# Reading a nanobody interface on a bacterial chaperone

The target was a chaperone protein from Enterobacterales, possibly a single domain of it. Its site consisted mainly of strands and neighboring loops, with hydrophobic side chains lying among acidic ones.

Target sequence: MISREENINFNSVLCLYEALGLDPLHEPAVLINDDLEIYFDEAFEGLEMSCPLIVLPDNSERLQTILSINYASPVTLAVDAERSVLLALYRLPAQSSEEEMLAGLSLFVESVEQLLQEPALRPA

Starting nanobody: QLQLVESGGGLVQAGGSMRLSCAASGTLKIFLMGWHRQAPGKQRELVAKILRSSTIYDDSVKGRFTISRDNTKNTVYLQMNSLKVEDTAVYYCAARVNLYSGEPYWGQGTQVTVSS

Modelled complex:
């Protein structure tokens, strides 16, 4: 069981889950289109949204292409601490309203879906 | 909280095929699943891992092994073809549920023995 409850205080993650009609204790990630798992965290002075995209490629040219895509992307492409997956990140300020968080989530989902159309980010 | 149950291991002749299964039980959503193996006297090594349909294989198994996942059951499979004696090992299922915590959940392992 992964729980973020002890890191939540009148916080954006709980507010967002309530707006979506979800329970953070039973759904540690939001599932979009039965496929994309979106995680939320407040560890970075605000709301962070993250989505694992693909297993981290080991091809240098592909990784360089991904960095170029990252340059123009509205969301950040990054590698997790274990260097196992490539993921998308999006961060909102701690003072973000519910409306701003929902709009941010919508932008994030749209951006991830567009990113997965890139040949360098397709599974195979 | 999350339990991984491997099945499908056993004895097989070189050149043969075998399919391993690993079912995850529990309420945790799993973003990354995979297979590792440990031969006698060696360190546990990655065999393959999968996130949705994105896969990576160790070079020693490319073209012979195929990892797949049933997204509706949180179950991962390893189809092993053209088995070699060198593939003999205990095969462990691994699952990650937390992007920010590094330790995967591990199954108990299933023995695969390839005889010549």
């Amino acid at each position: 069981m992964i729980s973020r409850e002890e890191n939540i205080n009148f916080n954006s993650v709980l507010c967002l889950y309530e707006a979506l009609g979800l329970d953070p204790l039973h759904e540690p990630a939001v599932l979009i289109n039965d496929d994309l798992e979106i995680y939320f965290d407040e560890a970075f002075e605000g709301l962070e949204m993250s989505c694992p995209l693909i297993v981290l490629p080991d091809n240098s040219e592909r990784l360089q292409t991904i960095l170029s895509i990252n340059y123009a992307s509205p969301v950040t492409l990054a590698v997790d601490a274990e260097r196992s997956v490539l993921l998308a990140l999006y961060r909102l300020p701690a003072q973000s309203s519910e409306e701003e968080m929902l709009a941010g989530l919508s932008l994030f989902v749209e951006s991830v879906e567009q990113l997965l159309q890139e040949p360098a980010l397709r599974p195979a | 909280q999350l339990q991984l149950v491997e099945s499908g291991g056993g004895l097989v002749q070189a050149g043969g095929s075998m399919r391993l299964s690993c079912a995850a039980s529990g309420t945790l959503k799993i973003f990354l699943m995979g297979w590792h193996r440990q031969a006698p006297g060696k360190q546990r090594e990655l065999v393959a891992k999968i996130l949705r349909s994105s896969t990576i294989y160790d070079d020693s198994v490319k073209g012979r092994f195929t990892i797949s996942r049933d997204n509706t059951k949180n179950t991962v499979y390893l189809q092993m073809n053209s088995l070699k004696v060198e593939d003999t090992a205990v095969y462990y299922c691994a699952a990650r549920v937390n992007l920010y915590s590094g330790e995967p959940y591990w199954g108990q392992g299933t023995q695969v023995t390839v005889s010549s």

Every structure and outcome here came from prediction, and none was measured. Each variant was built on, and compared with, the best design so far, called the working design. Numbering runs sequentially along each chain, and residues belong to the nanobody unless labeled as the target's.

## The CDR3 loop

The first variant had proline in place of Leu99, which had rested against target Pro52 and Leu87. It ranked far higher and became the working design. Pro99 lay against target Tyr39 instead, Phe31 also reached that ring, and Tyr100 gained target Phe40. Proline restricts the backbone and may have settled the loop against these aromatic residues.

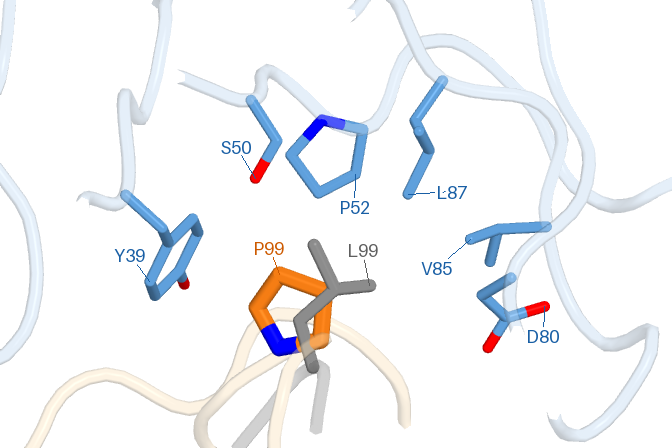
Proline in place of Leu99, with the old side chain gray, the new one orange, and target residues including Tyr39, Pro52 and Leu87 blue. Here and below, any dashes link polar atoms that lie close in one sampled model; the discussion ignores those that don't recur across predictions.

## CDR2 and the loops around it

Aspartate was tried in place of Arg52, a CDR2 residue that had formed a salt bridge with target Asp35 and hydrogen bonds to the backbone of target Pro52 and Leu53. The predicted effect was negative. Asp52 made none of these bonds and sat near target Glu37, so repulsion between like charges probably added to the loss.

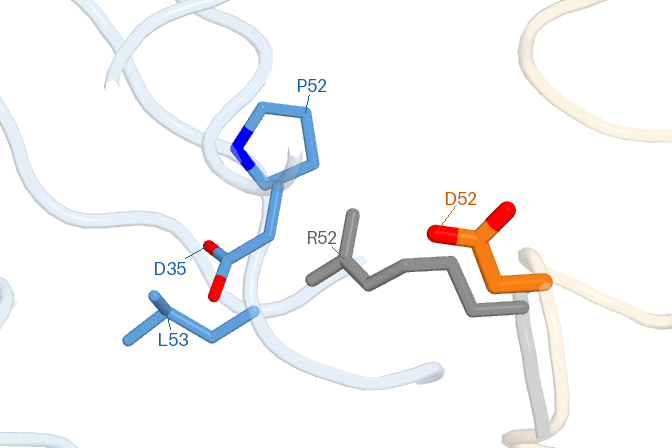
Aspartate in place of Arg52, beside target Asp35, Pro52 and Leu53.

Next came arginine in place of Leu28 in CDR1 and leucine in place of Val97 in CDR3. Leu28 had leaned on target Pro28, while Val97 had only grazed target Tyr39. The pair came out behind in the prediction. Arg28 kept little contact with the proline and Leu97 gained nothing, suggesting that a hydrophobic contact had been given up for little return.

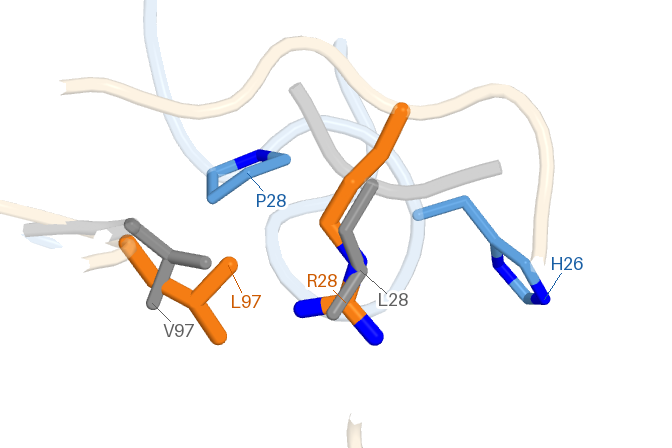
Arginine in place of Leu28 and leucine in place of Val97, with target His26 and Pro28.

Asparagine in place of Arg52, the partner of target Asp35, was combined with valine in place of Asn98, at the fringe of target Tyr39. This variant ranked far lower, and no reliable complex emerged. Asparagine lacks arginine's reach and charge, a plausible cause, although the valine may have contributed.

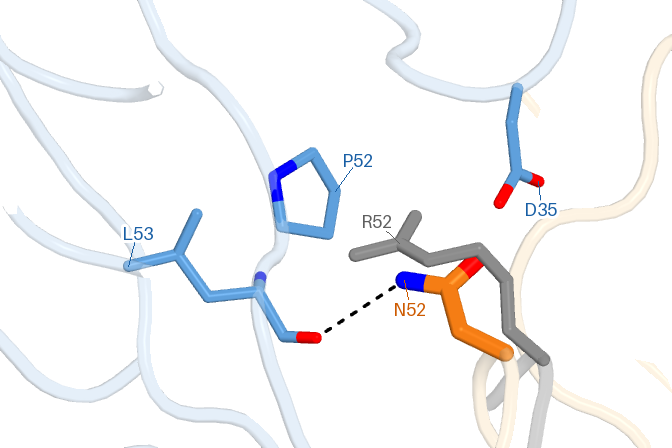
Asparagine in place of Arg52, with target Asp35, Pro52 and Leu53.

## Along the target's strands

Another variant put serine in place of both Arg52 and Tyr100. The arginine had bridged to target Asp35; the CDR3 tyrosine had covered target Tyr39, Phe40 and Asp41 and hydrogen-bonded to target Glu48 and Ser50. The predicted effect was strongly negative, leaving the nanobody's placement uncertain. Serine was probably too small to fill either role.

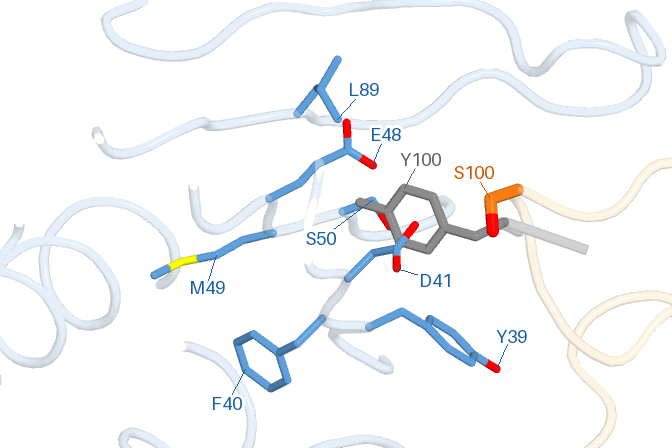
Serine in place of Tyr100, with target Tyr39, Phe40, Asp41, Glu48 and Ser50.

Glutamine went in place of Phe31, whose CDR1 ring had nestled among target Tyr39, Pro52 and Val85. This single replacement came out far behind in the prediction, with no dependable pose. That largely nonpolar patch apparently suited an aromatic ring much better than a polar amide.

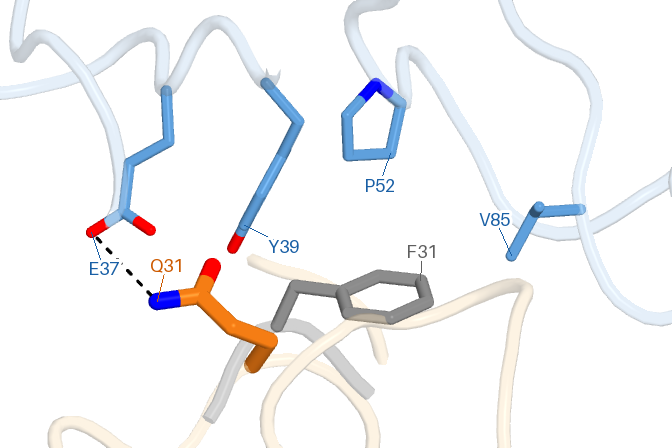
Glutamine in place of Phe31, with target Tyr39, Pro52 and Val85.

Glycine in place of Ser54 accompanied asparagine in place of Gly102. In CDR2, Ser54 had touched target Ile54 and Pro123 and hydrogen-bonded to the backbone of target Val55; in CDR3, Gly102 had skimmed target Glu82. The variant ranked lower. The pose shifted, Gly54 lacked the hydrogen bond, and Asn102 scarcely reached target Ala81. Leu32 and Leu51 also lost target Val85 and Pro52, respectively, so the serine may have helped hold the binder in register.

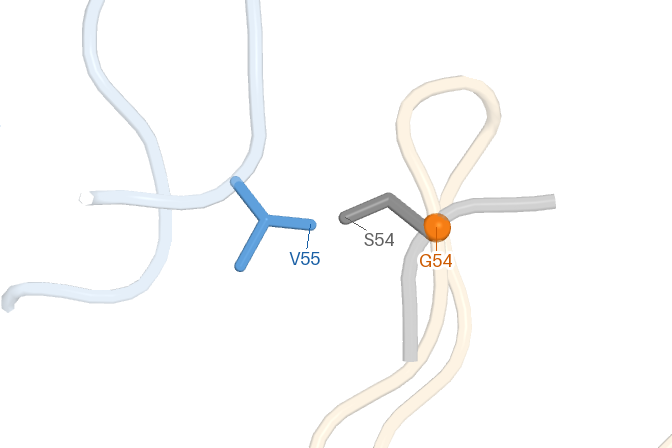
Glycine in place of Ser54 near target Val55, with the old binder laid onto the new pose.

Valine in place of Phe31 was paired with threonine in place of Ser53. The ring had contacted target Tyr39, Pro52 and Val85, whereas the serine had just brushed target Pro123. A large negative effect was predicted, and the complex could not be modelled with confidence. Together with the glutamine result, this suggested that position 31 needed size as well as hydrophobicity, though the threonine was not tested alone.

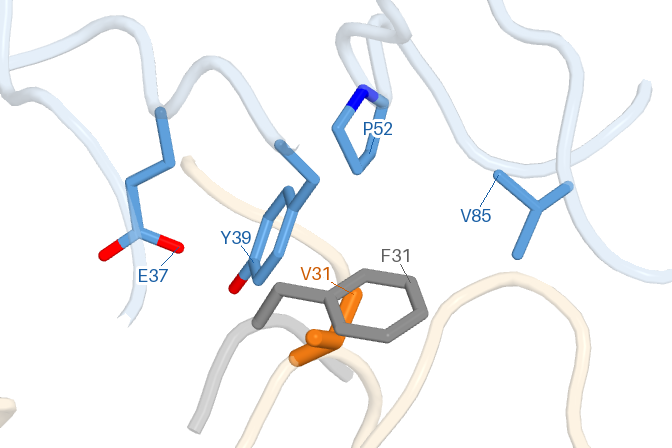
Valine in place of Phe31, with target Tyr39, Pro52 and Val85.

Lysine was put in place of both Leu32, which had lain against target Val85, and Tyr100, the hydrogen-bond partner of target Glu48 and Ser50. The result ranked far lower and had no trustworthy pose. Even with acidic residues nearby, flexible charged chains seemed poor substitutes for a nonpolar contact and a broad ring.

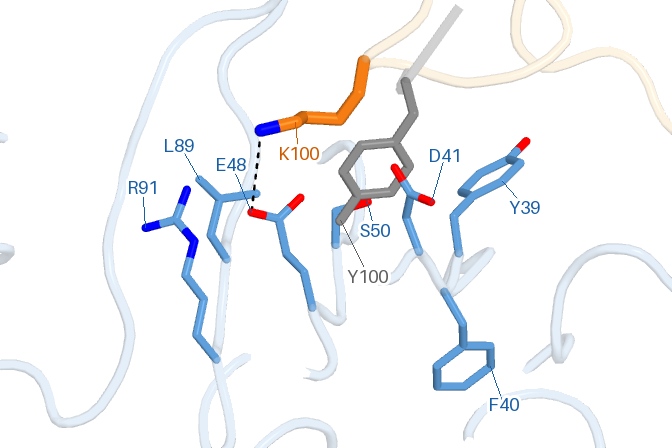
Lysine in place of Tyr100, with target Tyr39, Asp41, Glu48 and Arg91.

One variant combined isoleucine in place of Leu32, aspartate in place of Pro99, leucine in place of Tyr100 and proline in place of Gly102. The old residues had met, respectively, target Val85, Tyr39, the patch around Glu48 and, faintly, Glu82. It came out far behind in the prediction, without a credible placement. Losing the tyrosine was a likely contributor, but the replacements could not be separated.

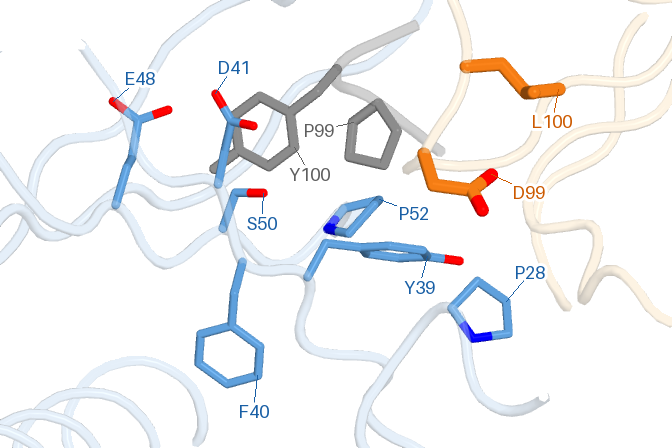
Leucine in place of Tyr100 and aspartate in place of Pro99, laid onto the earlier pose near target Tyr39, Asp41 and Glu48.

## CDR1, CDR3 and their neighbors

Phenylalanine in place of Leu28, beside target Pro28, came with isoleucine in place of Pro99, beside target Tyr39. The predicted effect was positive, and both entered the working design. Phe28 kept the proline contact, Ile99 reached target Tyr39, Pro52, Asp80 and Leu87, and the Val97 backbone gained a hydrogen bond to target Tyr39. Since leucine had fared poorly at 99, any benefit from isoleucine probably depended on its shape, which branches nearer the backbone.

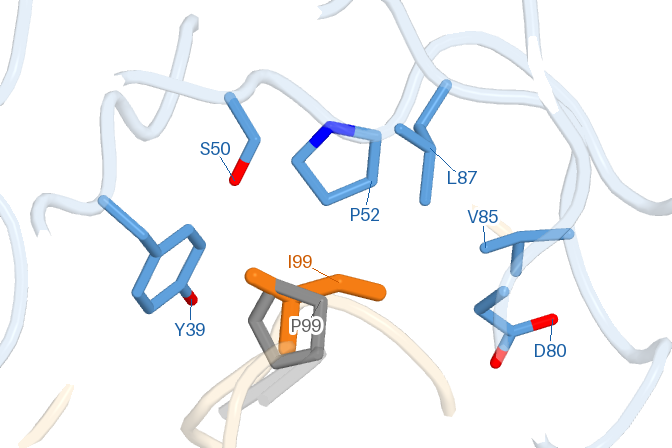
Isoleucine in place of Pro99, with target Tyr39, Pro52, Asp80 and Leu87.

Threonine in place of Lys49 was tried with lysine in place of Ile99. In CDR2, Lys49 had touched target Val55 and bonded to the backbone of target Ser84; Ile99 had occupied the patch around target Leu87. The variant ranked far lower. It adopted a different pose, with Thr49 against target Leu14, Pro24 and Leu25, and Lys99 forming salt bridges with target Asp41 and Glu48. Those charge pairs apparently did not compensate for the original fit.

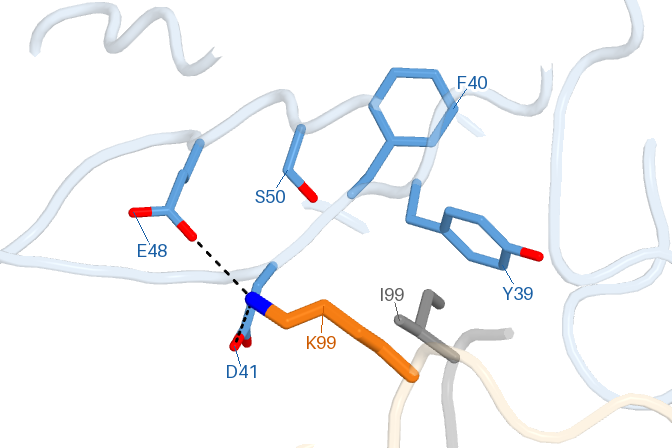
Lysine in place of Ile99 near target Asp41 and Glu48, with the old binder laid onto the new pose.

Leucine returned in place of Phe28, the neighbor of target Pro28, alongside arginine in place of Lys29, which had touched target Leu31 and formed a salt bridge with target Glu37. This pair came out behind in the prediction. Arg29 retained both partners, while Leu28 hardly met the proline, making the missing ring the likelier cause.

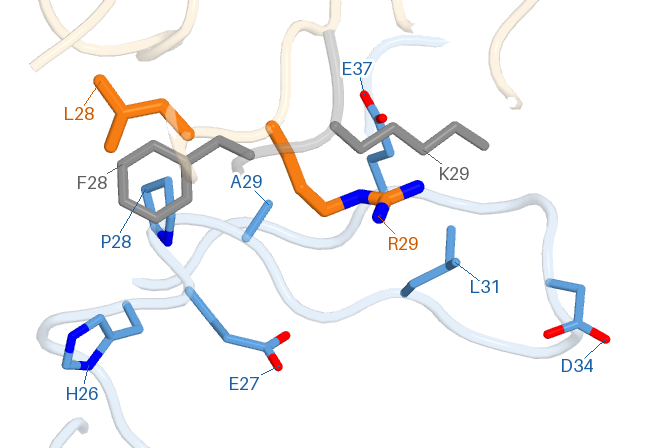
Arginine in place of Lys29 and leucine in place of Phe28, with target Pro28, Leu31 and Glu37.

Arginine in place of Lys29 was then joined by leucine in place of Arg96, proline in place of Ile99 and phenylalanine in place of Tyr100. Lys29 had paired with target Glu37, Arg96 with target Asp80 and Ser84, and Tyr100 with target Glu48 and Ser50, while Ile99 had spanned target Tyr39 and Leu87. The predicted effect was large and negative. Arg29 held its contacts, but Leu96 lost the polar bonds, Pro99 reached only target Tyr39, and Phe100 stayed in place without hydrogen bonds. The accumulated CDR3 losses probably explained the drop.

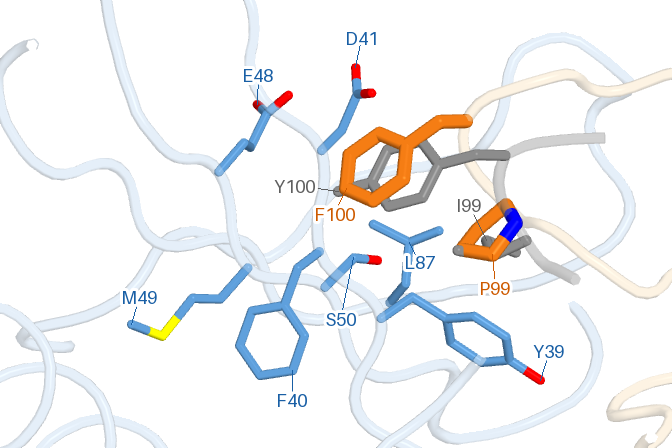
Phenylalanine in place of Tyr100 and proline in place of Ile99, with target Tyr39, Glu48, Ser50 and Leu87.

## CDR1 and CDR2 at the acidic edge

This variant carried tyrosine in place of Phe28, methionine in place of Ile30, alanine in place of Leu51 and isoleucine in place of Arg52. Phe28 had met target Pro28, Ile30 had grazed target Glu37, and Leu51 had covered target Pro52, Leu53, Ile54 and Val85. Arg52 had by now paired with target Glu37. The combination ranked far lower, with no reliable arrangement of the chains. Stripping bulk and charge from CDR2 was a plausible, unproven cause.

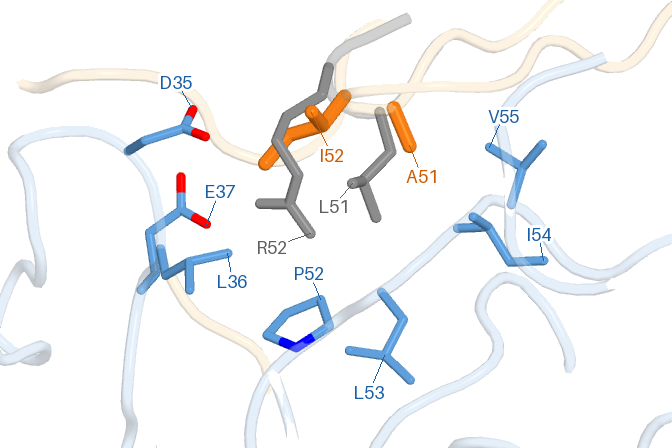
Isoleucine in place of Arg52 and alanine in place of Leu51, laid onto the earlier pose near target Glu37, Pro52 and Ile54.

Arginine in place of Lys29 was also combined with proline in place of Ile30, glycine in place of Ser53 and leucine in place of Ile56. Lys29 had engaged target Leu31 and Glu37, Ile30 had brushed that glutamate, Ser53 had met target Pro123, and Ile56 had rested on target Val55 and Asp58. The variant came out ahead in the prediction and became the working design. Arg29 kept the salt bridge to target Glu37 and added one to target Asp34, also bonding to its backbone. Pro30 and Gly53 made little contact, Leu56 kept the same partners, and Arg52 returned to target Asp35. Because Arg29 had also appeared in lower-ranked variants, any benefit may have depended on its neighbors.

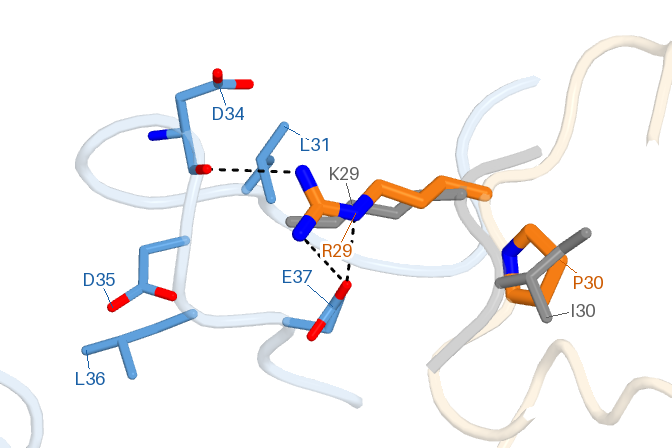
Arginine in place of Lys29 and proline in place of Ile30, with target Asp34, Asp35 and Glu37.

## The whole interface

That last variant was the best overall, ranking far higher than the start, with a confidently predicted interface.

Final nanobody: QLQLVESGGGLVQAGGSMRLSCAASGTFRPFLMGWHRQAPGKQRELVAKILRGSTLYDDSVKGRFTISRDNTKNTVYLQMNSLKVEDTAVYYCAARVNIYSGEPYWGQGTQVTVSS

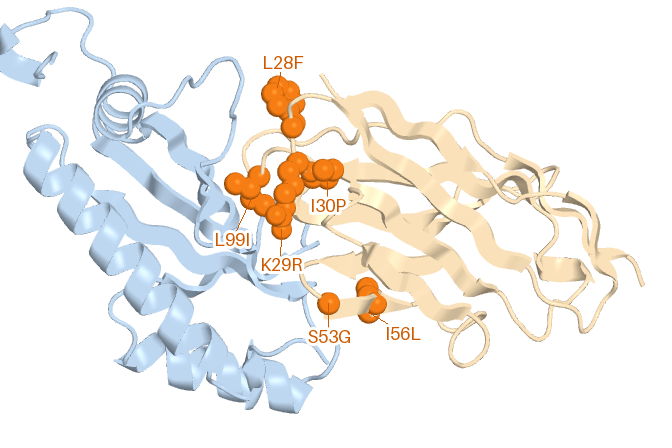
The final complex, with the target pale blue, the binder pale orange, and side chains that differ from the start as orange spheres.

The predictions favored a hydrophobic center over target Tyr39, Pro52, Val85 and Leu87: phenylalanine at 31, leucines at 32 and 51, and isoleucine or proline rather than leucine at 99. They also favored Phe28 against target Pro28, and Tyr100 with both its ring and its hydroxyl engaged. Around that center, the preferred design set arginines at 29, 52 and 96 against the target's acids, while Lys49 and Ser54 bonded to its backbone.

Only positions 31, 52 and 99 were changed alone, so the other preferences were less certain. Overall, the predictions disfavored shrinking the aromatic residues, removing or reversing the charge at 52, and putting charged side chains into hydrophobic contacts.